# Designing an antibody Fv against NAD kinase

Target, NAD kinase (nadK) from Syntrophomonas wolfei: MKIILVNNRFKENTEKKAQEIAGQLSALNVEVIIDNGLDEPYAGTVDFIMVLGGDGTMLRAARRYGQRAIPVLGVNMGTVGFLSNIEINELAEYLPLILREEYSLEARMMLEVAVFQQQSLLTRVFCLNELLLRSNSPRMLSFALEISGQKLEPYRGDGLIVSTTTGSTAYSLSAGGPIADPQLDAFIVTPVASHIINKRPLVVSPEREISLHLLEEREAIIGIDGQIKMDFGAENRVLIKRAPHPLLMVNLKAKPFFTSIDRSLQRQ

Starting binder, with heavy (HC) and light (LC) chains each numbered sequentially: VH: EVQLVQSGAEVKKPGASVKVSCKASGYTFTNYWIHWVRQAPGQGLEWIGGINPSGGWTDYRRKFQGRVTMTADTSTSTVYMELSSLRSEDTAVYYCTRDYEGTYLVSPDYWGQGTLVTVSS VL: DVQVTQSPSSLSASVGDRVTITCRSSQSLANSYGDTFLSWYLHKPGKAPQLLIYGISNRFSGVPDRFSGSGSGTDFTLTISSLQPEDFATYYCLQGTHQPYTFGQGTKVEIK

Modelled complex:
């Protein structure tokens, strides 16, 4: 059995803990690849991904590995979030189930984000929570939103969020979007500080294509999962679709979404 | 083996431009940002900006905005930094370095050997 | 801009001494996910900077065990447990969380 161990390298002493866990797995004849986020993603075949950290580490793992259809387990190392399934002190208890592949999978929709300059593809990224378009100056944006070729009335304001249902509890929520059941596939389109009163959050079929571009020259940015920032200008457009593969999240321990919402949000 | 090899030393007059190259090898060029950092004589290290070679996206320190241009040539795995309207205070050793994560400086791990640029009348 | 101030600016030490260098930022270097992009570099004249520590406390590949990092929020420390002859250099911390990314002013470690 070969496992990728995704480590949160940005908190104190995480490398030592990752090495301890790798040693425990190796003693059980599990081949372990440690991914610290500092090198290219491992390209070889693996059976399982174990993420040591909170939601931020899971978001990184999803961007790196989410399109490879590999089971991904979130292991919480202190801060309670929405994407971990078990606690680090429970790992030894659940390890036999992991090795025997005795767990269920929950599919989580991802976004495919393509950014263009004129007609040229500049980059394609995948994300689990959201794309943010926002102003990078004191001036508001004027921008166009198209949904499957249908042009909406122009937007004016600080920006726009296009999120998955998983991302509904992240930036989208802070901007006034609804909390969505992460088992649903949908886009949630949430305006940020809109000056147009009738621009409400939209819930959109995952089969739609979403396009954004600026209607006047302004300094803007595209943010991906709150972790990647890209400049965005009048010469650019972005196309957002449902990614070809969902993130396959491992479920070893029941974690009721609805009864845990208030605790998870307050601890963010 | 990861290597970043820079072009040789340059001597320029005030008002001129300089273009420094950084050739990368031993890794997938388009997966890493290239950042530029300089050190003036007797001074510390100063971040100038960075470029994503896959998309050509740049992120410049505001102090250099309008004077610096970074470009990438994926066919030769080479990044260029051009600094215009040179002043005597631009005299420095200029380094390129790589970092995997987006526009953040997470862990610049490999550095070029440095290029001395001297600006004198 | 986020100011990053190192202390001391210079120090004299002997081989075998324990050396502590601090790095204080004008604001927290933790992002909203708790990630902190604070790294430490060794720099000798005529050579490129060398990464020692990234993410507060993680030693870069090939860096000896005598180097360690610690800290959180705004206060960070590089410790050299037993100074070696090759460790006489200038040390820099780097914050990569907030643009513009900034280095500390440097700490010169000299042989006494």
């Amino acid at each position: 059995m070969k496992i990728i161990l995704v480590n949160n390298r940005f908190k104190e002493n995480t490398e030592k803990k990752a090495q301890e866990i790798a040693g425990q797995l190796s003693a059980l004849n599990v081949e372990v690849i440690i991914d610290n986020g500092l090198d290219e993603p491992y390209a070889g075949t693996v059976d399982f991904i174990m993420v040591l950290g909170g939601d931020g580490t899971m978001l990184r793992a999803a961007r790196r590995y989410g399109q490879r259809a590999i089971p991904v387990l979130g292991v919480n190392m202190g801060t309670v979030g929405f994407l971990s399934n078990i606690e680090i002190n429970e790992l030894a208890e659940y390890l036999p189930l992991i090795l025997r592949e005795e767990y269920s999978l929950e599919a989580r929709m991802m976004l495919e984000v393509a950014v263009f300059q004129q007609q040229s593809l500049l980059t394609r990224v995948f994300c689990l929570n959201e794309l943010l378009l926002r102003s990078n100056s004191p001036r508001m944006l004027s921008f166009a939103l198209e949904i499957s070729g249908q042009k909406l009335e122009p937007y004016r304001g600080d920006g726009l969020i296009v999120s998955t249902t998983t991302g509904s509890t992240a930036y989208s929520l802070s901007a006034g979007g609804p909390i969505a059941d992460p088992q649903l596939d949908a886009f949630i389109v949430t305006p940020v500080a809109s000056h147009i009163i009738n621009k409400r959050p939209l819930v959109v079929s995952p089969e739609r294509e979403i396009s954004l571009h600026l209607l006047e020259e302004r300094e803007a940015i595209i943010g991906i999962d709150g972790q990647i920032k890209m400049d965005f200008g009048a010469e650019n457009r972005v196309l957002i679709k449902r990614a070809p593969h969902p993130l396959l999240m491992v479920n070893l321990k029941a974690k009721p979404f609805f009864t845990s919402i208030d605790r998870s949000l307050q601890r963010q | 083996e990861v290597q970043l090899v820079q072009s040789g030393a340059e001597v320029k007059k005030p008002g001129a431009s300089v273009k420094v190259s950084c050739k990368a090898s031993g890794y997938t060029f388009t997966n890493y940002w290239i950042h530029w950092v300089r050190q003036a004589p007797g001074q510390g290290l100063e971040w100038i900006g960075g470029i994503n070679p896959s998309g050509g996206w740049t992120d410049y320190r505001r102090k250099f905005q309008g004077r610096v241009t970074m470009t990438a040539d994926t066919s030769t795995s080479t990044v260029y930094m051009e600094l215009s309207s040179l002043r005597s205070e631009d005299t420095a050793v200029y380094y390129c370095t790589r970092d995997y994560e987006g526009t953040y400086l997470v862990s610049p791990d490999y550095w070029g050997q440095g290029t001395l640029v001297t600006v004198s009348s | 801009d986020v100011q990053v101030t190192q202390s001391p600016s210079s120090l004299s030490a002997s081989v075998g001494d324990r050396v502590t260098i601090t790095c204080r930022s004008s604001q927290s270097l933790a992002n909203s996910y708790g990630d902190t992009f604070l790294s430490w570099y060794l720099h000798k004249p005529g050579k490129a900077p060398q990464l020692l520590i990234y993410g507060i406390s993680n030693r870069f590949s090939g860096v000896p065990d005598r180097f360690s990092g610690s800290g959180s929020g705004t206060d960070f420390t590089l410790t050299i447990s037993s100074l070696q002859p090759e460790d006489f250099a200038t040390y820099y911390c780097l914050q990569g969380t907030h643009q513009p990314y900034t280095f500390g002013q440097g700490t010169k470690v000299e042989i006494k």

All structures and binding effects described here are computed predictions, not measurements.

## Candidate 1

Q: How would predicted binding shift if the starting design took on HC D59->T and LC D35->N?

A: It would probably stay just as poor. Each substitution removes a negative charge, from CDR-H2 and CDR-L1 respectively, but neither version docks reliably. The starting design remains the parent, the best design so far.

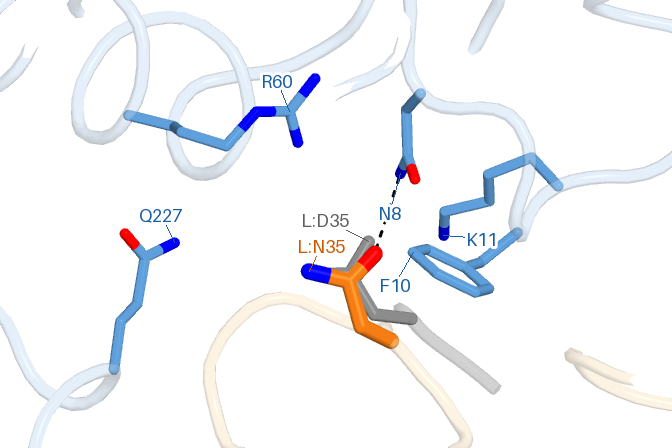
LC D35->N is shown with target N8, F10, K11 and R60, the old side chain gray, the new one orange and target residues blue. In every panel, a dashed line is a polar contact in that particular model; the text counts only contacts that most of the models share.

## Candidate 2

Q: Do HC W57->F, LC T36->L and LC I56->M tighten or loosen the modelled complex?

A: Neither; it fares as poorly as the parent. A smaller aromatic ring in CDR-H2 and different hydrophobic side chains in CDR-L1 and CDR-L2 leave the binder's placement uncertain. None is kept.

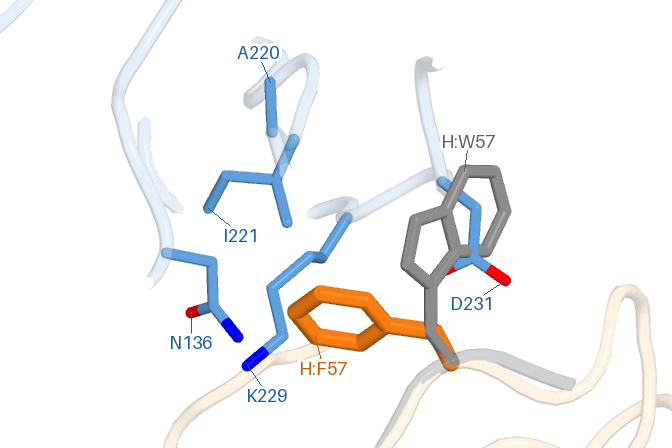
HC W57->F appears with target N136, I221, K229 and D231, the old binder overlaid on the new pose.

## Candidate 3

Q: Is predicted binding preserved, improved or reduced following HC W57->H and LC Y33->L?

A: It stays at the same poor level. With a smaller, more polar ring in CDR-H2 and an aliphatic side chain in CDR-L1, there are still no trustworthy contacts to interpret. The parent stands.

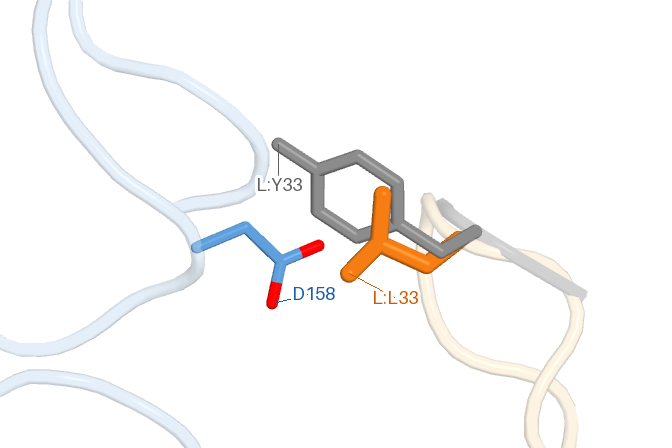
LC Y33->L appears with target D158, the old binder superimposed on the new pose.

## Candidate 4

Q: Is the variant with HC W57->Y, HC D59->K and LC N31->D predicted to bind more strongly than the parent, or more weakly?

A: Far more strongly, and a defined binding mode appears. In CDR-H2, HC Y57 rests against target L122 and M230 and hydrogen-bonds to the backbone of target D231. HC K59 forms a salt bridge with that same aspartate, which the old HC D59 might have repelled. LC D31, in CDR-L1, makes no lasting contact. The individual contributions cannot be separated, and all three substitutions enter the new parent.

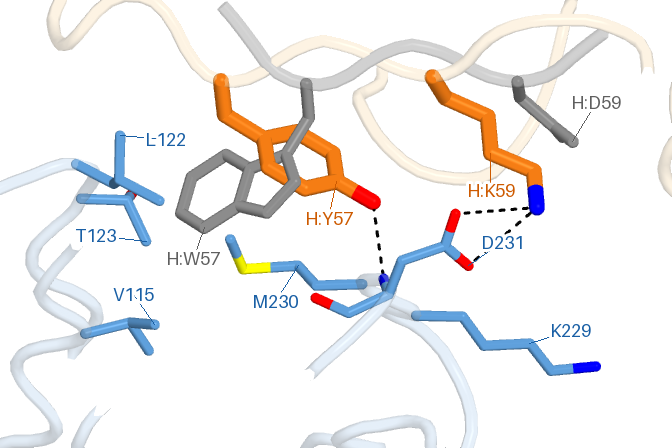
HC W57->Y and HC D59->K are shown with target L122, T123, M230 and D231.

## Candidate 5

Q: How would binding be expected to shift with HC K59->T and HC V106->G?

A: It would likely weaken. HC T59 loses the salt bridge and only grazes target D231, while glycine in CDR-H3 gives up most of valine's packing against target F10. Either loss could matter, despite a new salt bridge between HC E101 and target R60. The parent is retained.

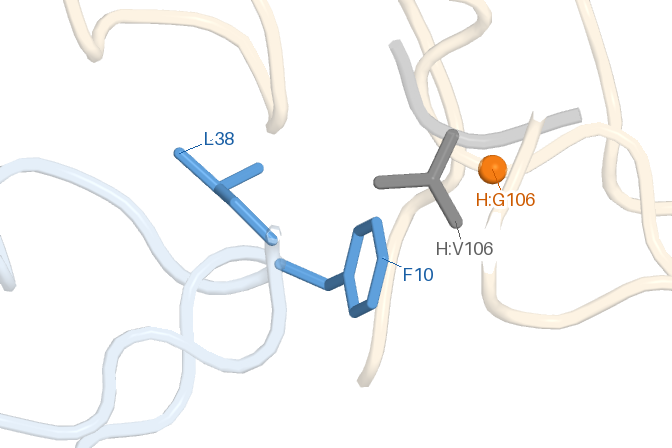
HC V106->G is shown with target F10 and L38.

## Candidate 6

Q: In the model, do HC K59->T and LC Y33->W tighten or loosen the complex?

A: They probably loosen it, though this is uncertain. HC T59 replaces the salt bridge to target D231 with a hydrogen bond. In CDR-L1, tryptophan repeats tyrosine's contacts, including packing against target D55, G56, L59 and Q227, so its extra bulk brings no evident gain. Elsewhere, LC S57 loses a hydrogen bond to the backbone of target N13. Neither substitution is kept.

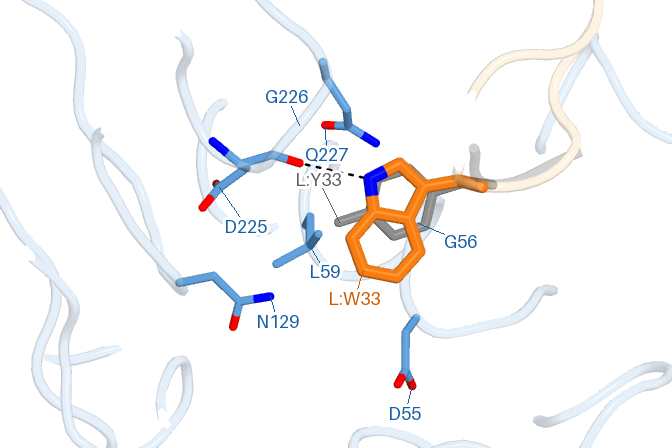
LC Y33->W is shown with target D55, G56, L59, D225 and Q227.

## Candidate 7

Q: Following HC K59->T and HC G102->S, is computed binding preserved, improved or reduced?

A: Greatly reduced. The salt bridge to target D231 gives way to a glancing contact, and HC S102 brushes target I228, where glycine has no stable contact. Serine may restrict the CDR-H3 backbone, but the contacts alone do not explain so large a drop. The parent stays.

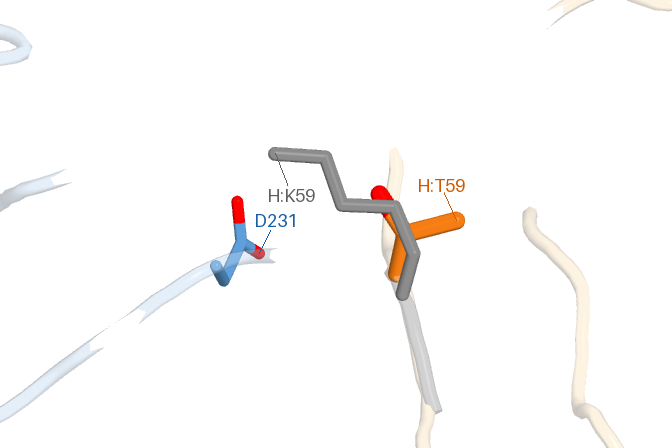
HC K59->T is shown with target D231.

## Candidate 8

Q: Do HC K59->T and HC Y100->F make a stronger predicted binder than the parent, or a weaker one?

A: A far weaker one. HC T59 again trades the salt bridge for a hydrogen bond. In CDR-H3, HC F100 keeps tyrosine's packing along target L38 to P41 and also reaches target R64. The lost hydroxyl may suit this acidic loop, although no hydrogen bond from it is seen and its effect is not isolated. Both substitutions are dropped.

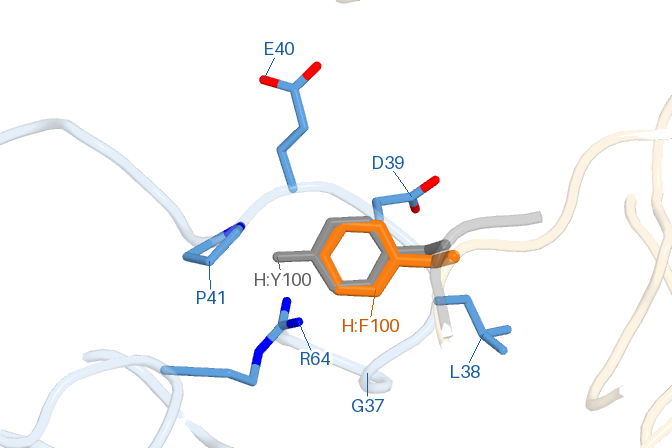
HC Y100->F is shown with target L38, D39, E40, P41 and R64.

## Candidate 9

Q: What would happen to predicted binding if the parent took on LC S32->D and LC H98->D?

A: It would strengthen. LC D32 in CDR-L1 only skims target G226, as serine does, and LC 98 in CDR-L3 has no persistent contact before or after. Added negative charge might complement basic target residues, but the direct contacts do not explain the gain. Both substitutions carry forward.

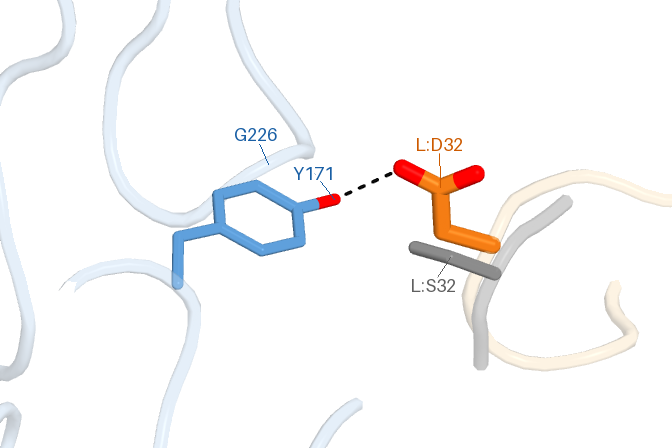
LC S32->D is shown with target Y171 and G226.

## Candidate 10

Q: Do HC W33->Y, HC Y57->W, HC K59->T and HC V106->F tighten or loosen the modelled complex?

A: They tighten it slightly. HC W57 loses tyrosine's hydrogen bond but spreads across target L122, T123, M230 and D231, while HC T59 hydrogen-bonds to target D231. HC F106 gives up valine's contact with target F10, and HC 33 in CDR-H1 has no regular partner either way. Elsewhere, HC N52 and HC Y104 gain hydrogen bonds to target T123 and Q227 respectively.

All four substitutions join the parent, so the lysine salt bridge is dispensable in this combination.

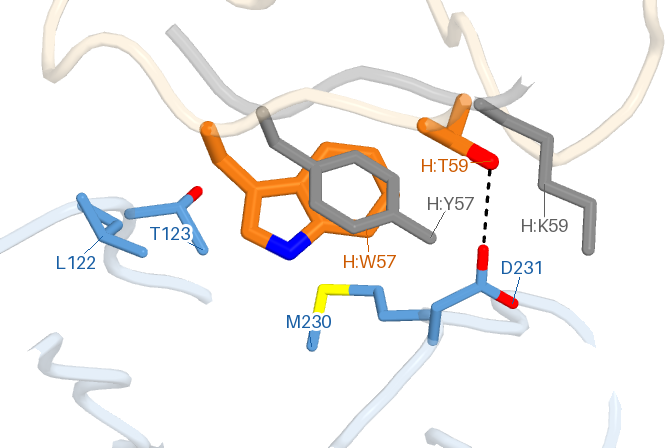
HC Y57->W and HC K59->T are shown with target L122, T123, M230 and D231.

## Candidate 11

Q: Is predicted binding preserved, improved or reduced after HC W57->Y and HC G102->D?

A: Roughly preserved. HC Y57 covers less surface but regains its hydrogen bond to the backbone of target D231, and HC D102 adds packing against target I228. HC N52 loses its bond to target T123, and LC N58 its bond to target R9. Gains and losses may cancel, and the parent is unchanged.

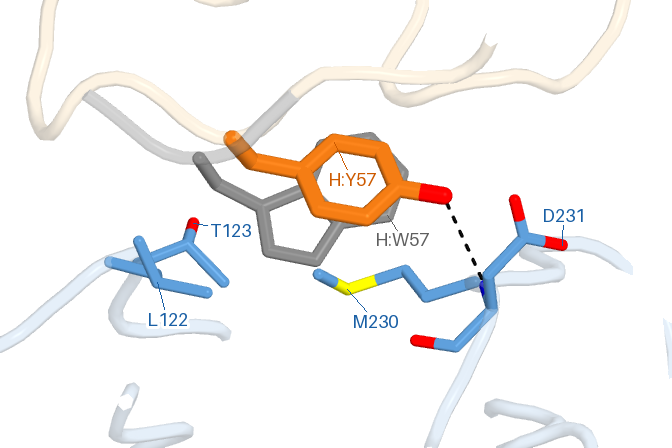
HC W57->Y is shown with target L122, T123, M230 and D231.

## Candidate 12

Q: Which better describes the HC W57->Y, HC L105->F and HC F106->Y variant in the model: stronger than the parent, or weaker?

A: Stronger. HC Y57 exchanges some packing for the hydrogen bond to the backbone of target D231. HC F105 lies against target F10 and R60, as leucine does, and its ring may better suit their flat aromatic and guanidinium groups. HC 106 still has no steady contact.

Nearby, HC E101 gains a salt bridge with target R60, and HC T103 pairs backbones with target K229. No single substitution can be credited, and all three are adopted.

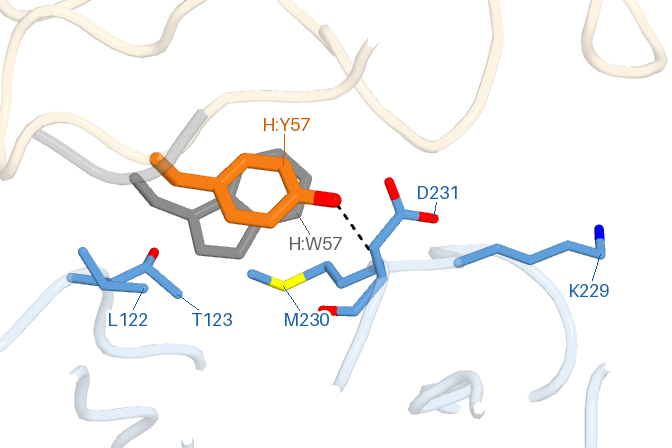
HC W57->Y is shown with target L122, K229, M230 and D231.

## Candidate 13

Q: How would computed binding shift with LC F37->Y?

A: It would weaken. This CDR-L1 ring still meets target F10, and the new hydroxyl hydrogen-bonds to target R60. However, HC E101 loses its salt bridge with target R64, and HC T103 loses its contacts with target K229 and M230. The added bond seems to come at the cost of CDR-H3's fit, so phenylalanine stays.

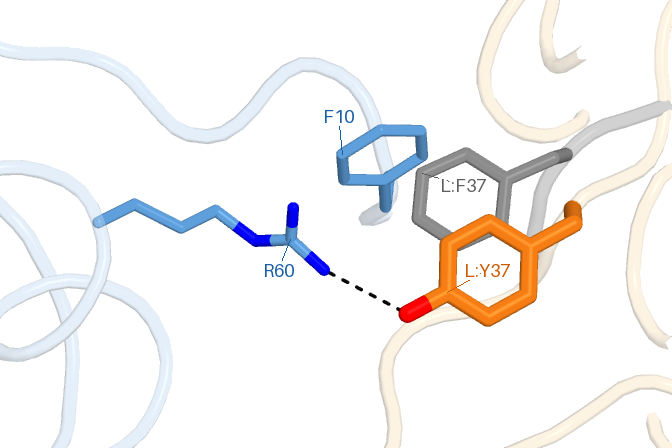
LC F37->Y is shown with target F10 and R60.

## Candidate 14

Q: Is the modelled complex tightened or loosened by HC N52->S and HC Y57->A?

A: It is greatly loosened. HC A57 keeps only a faint contact with target L122, losing the packing against target M230 and the hydrogen bond to target D231. HC S52 gives up asparagine's marginal contact with target T123. Removing the ring is the likelier cause, though both CDR-H2 side chains shrink together. The parent is kept.

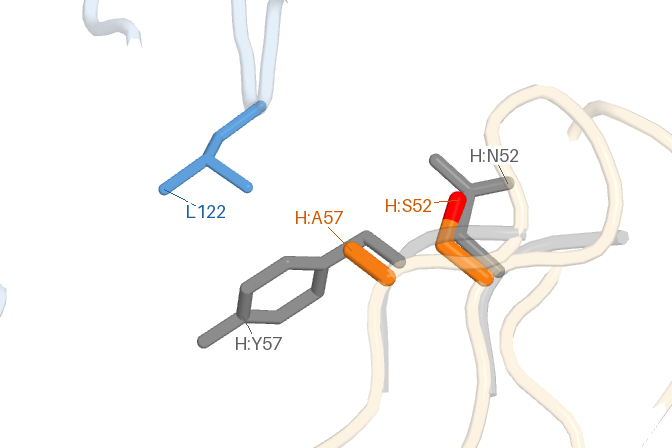
HC Y57->A and HC N52->S appear with target L122, the old binder overlaid on the new pose.

## Candidate 15

Q: Do HC F105->L, HC Y106->F and HC S107->A preserve, improve or reduce predicted binding?

A: They reduce it slightly. Direct contacts hardly change: HC 105 still meets target F10 and R60, HC 106 has no stable partner, and HC 107 grazes target L38. Yet HC E101 and HC Y104 both lose contacts with target R60. Together with candidate 12, this suggests that the parent's residues help arrange CDR-H3 around that arginine. None of the substitutions is retained.

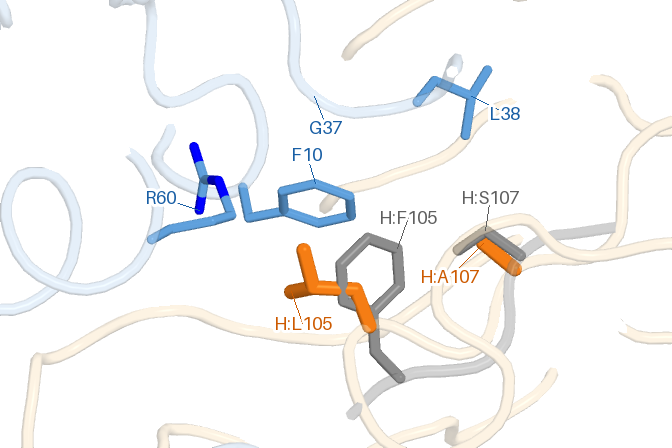
HC F105->L and HC S107->A are shown with target F10, L38 and R60.

## Candidate 16

Q: Is the variant with HC Y104->N and LC Y54->I expected to be a stronger or weaker binder than the parent?

A: A weaker one. HC N104 bonds to the backbone of target Q227 but loses tyrosine's packing against target R60 and I228. In the framework, LC I54 keeps contact with target F10 and L38 but no longer packs against or hydrogen-bonds to target R9. HC E101 also loses both salt bridges. Either tyrosine's reach could matter, and the parent keeps both.

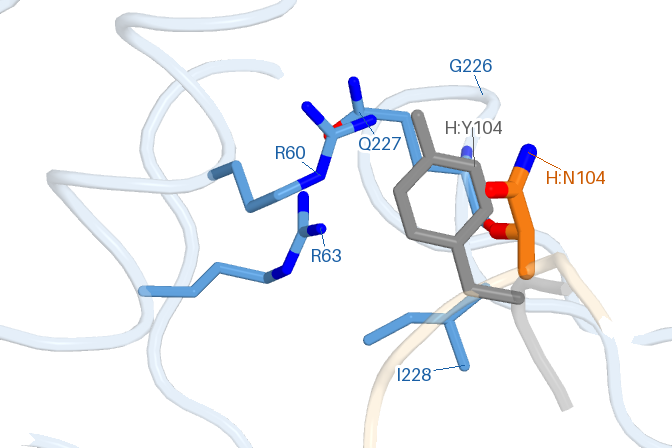
HC Y104->N is shown with target R60, Q227 and I228.

## Candidate 17

Q: How would predicted binding shift if the parent took on LC S57->T?

A: It would probably stay about the same. This CDR-L2 serine has no lasting contact, and threonine only brushes target E12 and N13, suggesting a tolerant edge of the interface. LC N58 gains a hydrogen bond to target R9, while HC E101 loses its salt bridge with target R64. The parent stands.

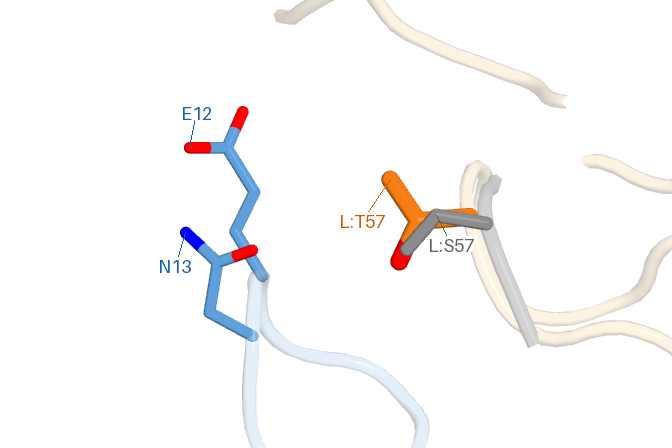
LC S57->T is shown with target E12 and N13.

## The best design and what the target wants

Candidate 12 is the best overall, with a confidently modelled interface and far better predicted binding than the start. It carries HC W33->Y, W57->Y, D59->T, L105->F and V106->Y, plus LC N31->D, S32->D and H98->D.

Final sequence: VH: EVQLVQSGAEVKKPGASVKVSCKASGYTFTNYYIHWVRQAPGQGLEWIGGINPSGGYTTYRRKFQGRVTMTADTSTSTVYMELSSLRSEDTAVYYCTRDYEGTYFYSPDYWGQGTLVTVSS VL: DVQVTQSPSSLSASVGDRVTITCRSSQSLADDYGDTFLSWYLHKPGKAPQLLIYGISNRFSGVPDRFSGSGSGTDFTLTISSLQPEDFATYYCLQGTDQPYTFGQGTKVEIK

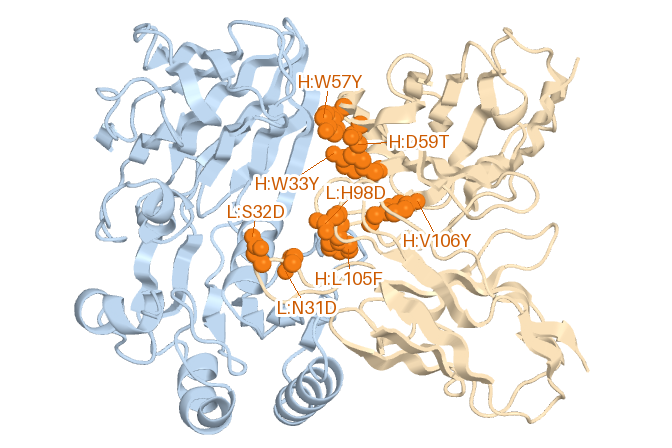
The whole final complex is shown with the target pale blue, the binder pale orange and side chains that differ from the start as orange spheres.

In CDR-H2, the predictions favor a large aromatic, tyrosine or tryptophan, at HC 57 against target L122 and M230. Beside it, HC 59 offers target D231 a polar partner, either lysine or threonine depending on the accompanying substitutions.

In CDR-H3, they favor tyrosine at HC 100 along target D39 to P41, tyrosine at HC 104 against target R60, Q227 and I228, and phenylalanine at HC 105 against target F10 and R60. Complementary charges surround these rings, with HC E101 pairing with target R60 and R64, and HC R98 with target D39, although neither binder position is varied here.

On the light chain, LC Y33 lies against target G56, L59 and Q227, while LC D35, LC F37 and LC Y54 gather around target F10. Aspartates at LC 32 and LC 98 are favored as a pair, and LC D32 hydrogen-bonds to target Y171 in the final model.

The predictions argue most directly against adding a hydroxyl at LC 37. On evidence from combined substitutions, they also disfavor alanine at HC 57, phenylalanine at HC 100, serine at HC 102, glycine at HC 106, and removing the rings at HC 104 and LC 54. Overall, they favor aromatic packing bordered by matching polar groups, with new contacts added only where the neighboring loops keep their fit.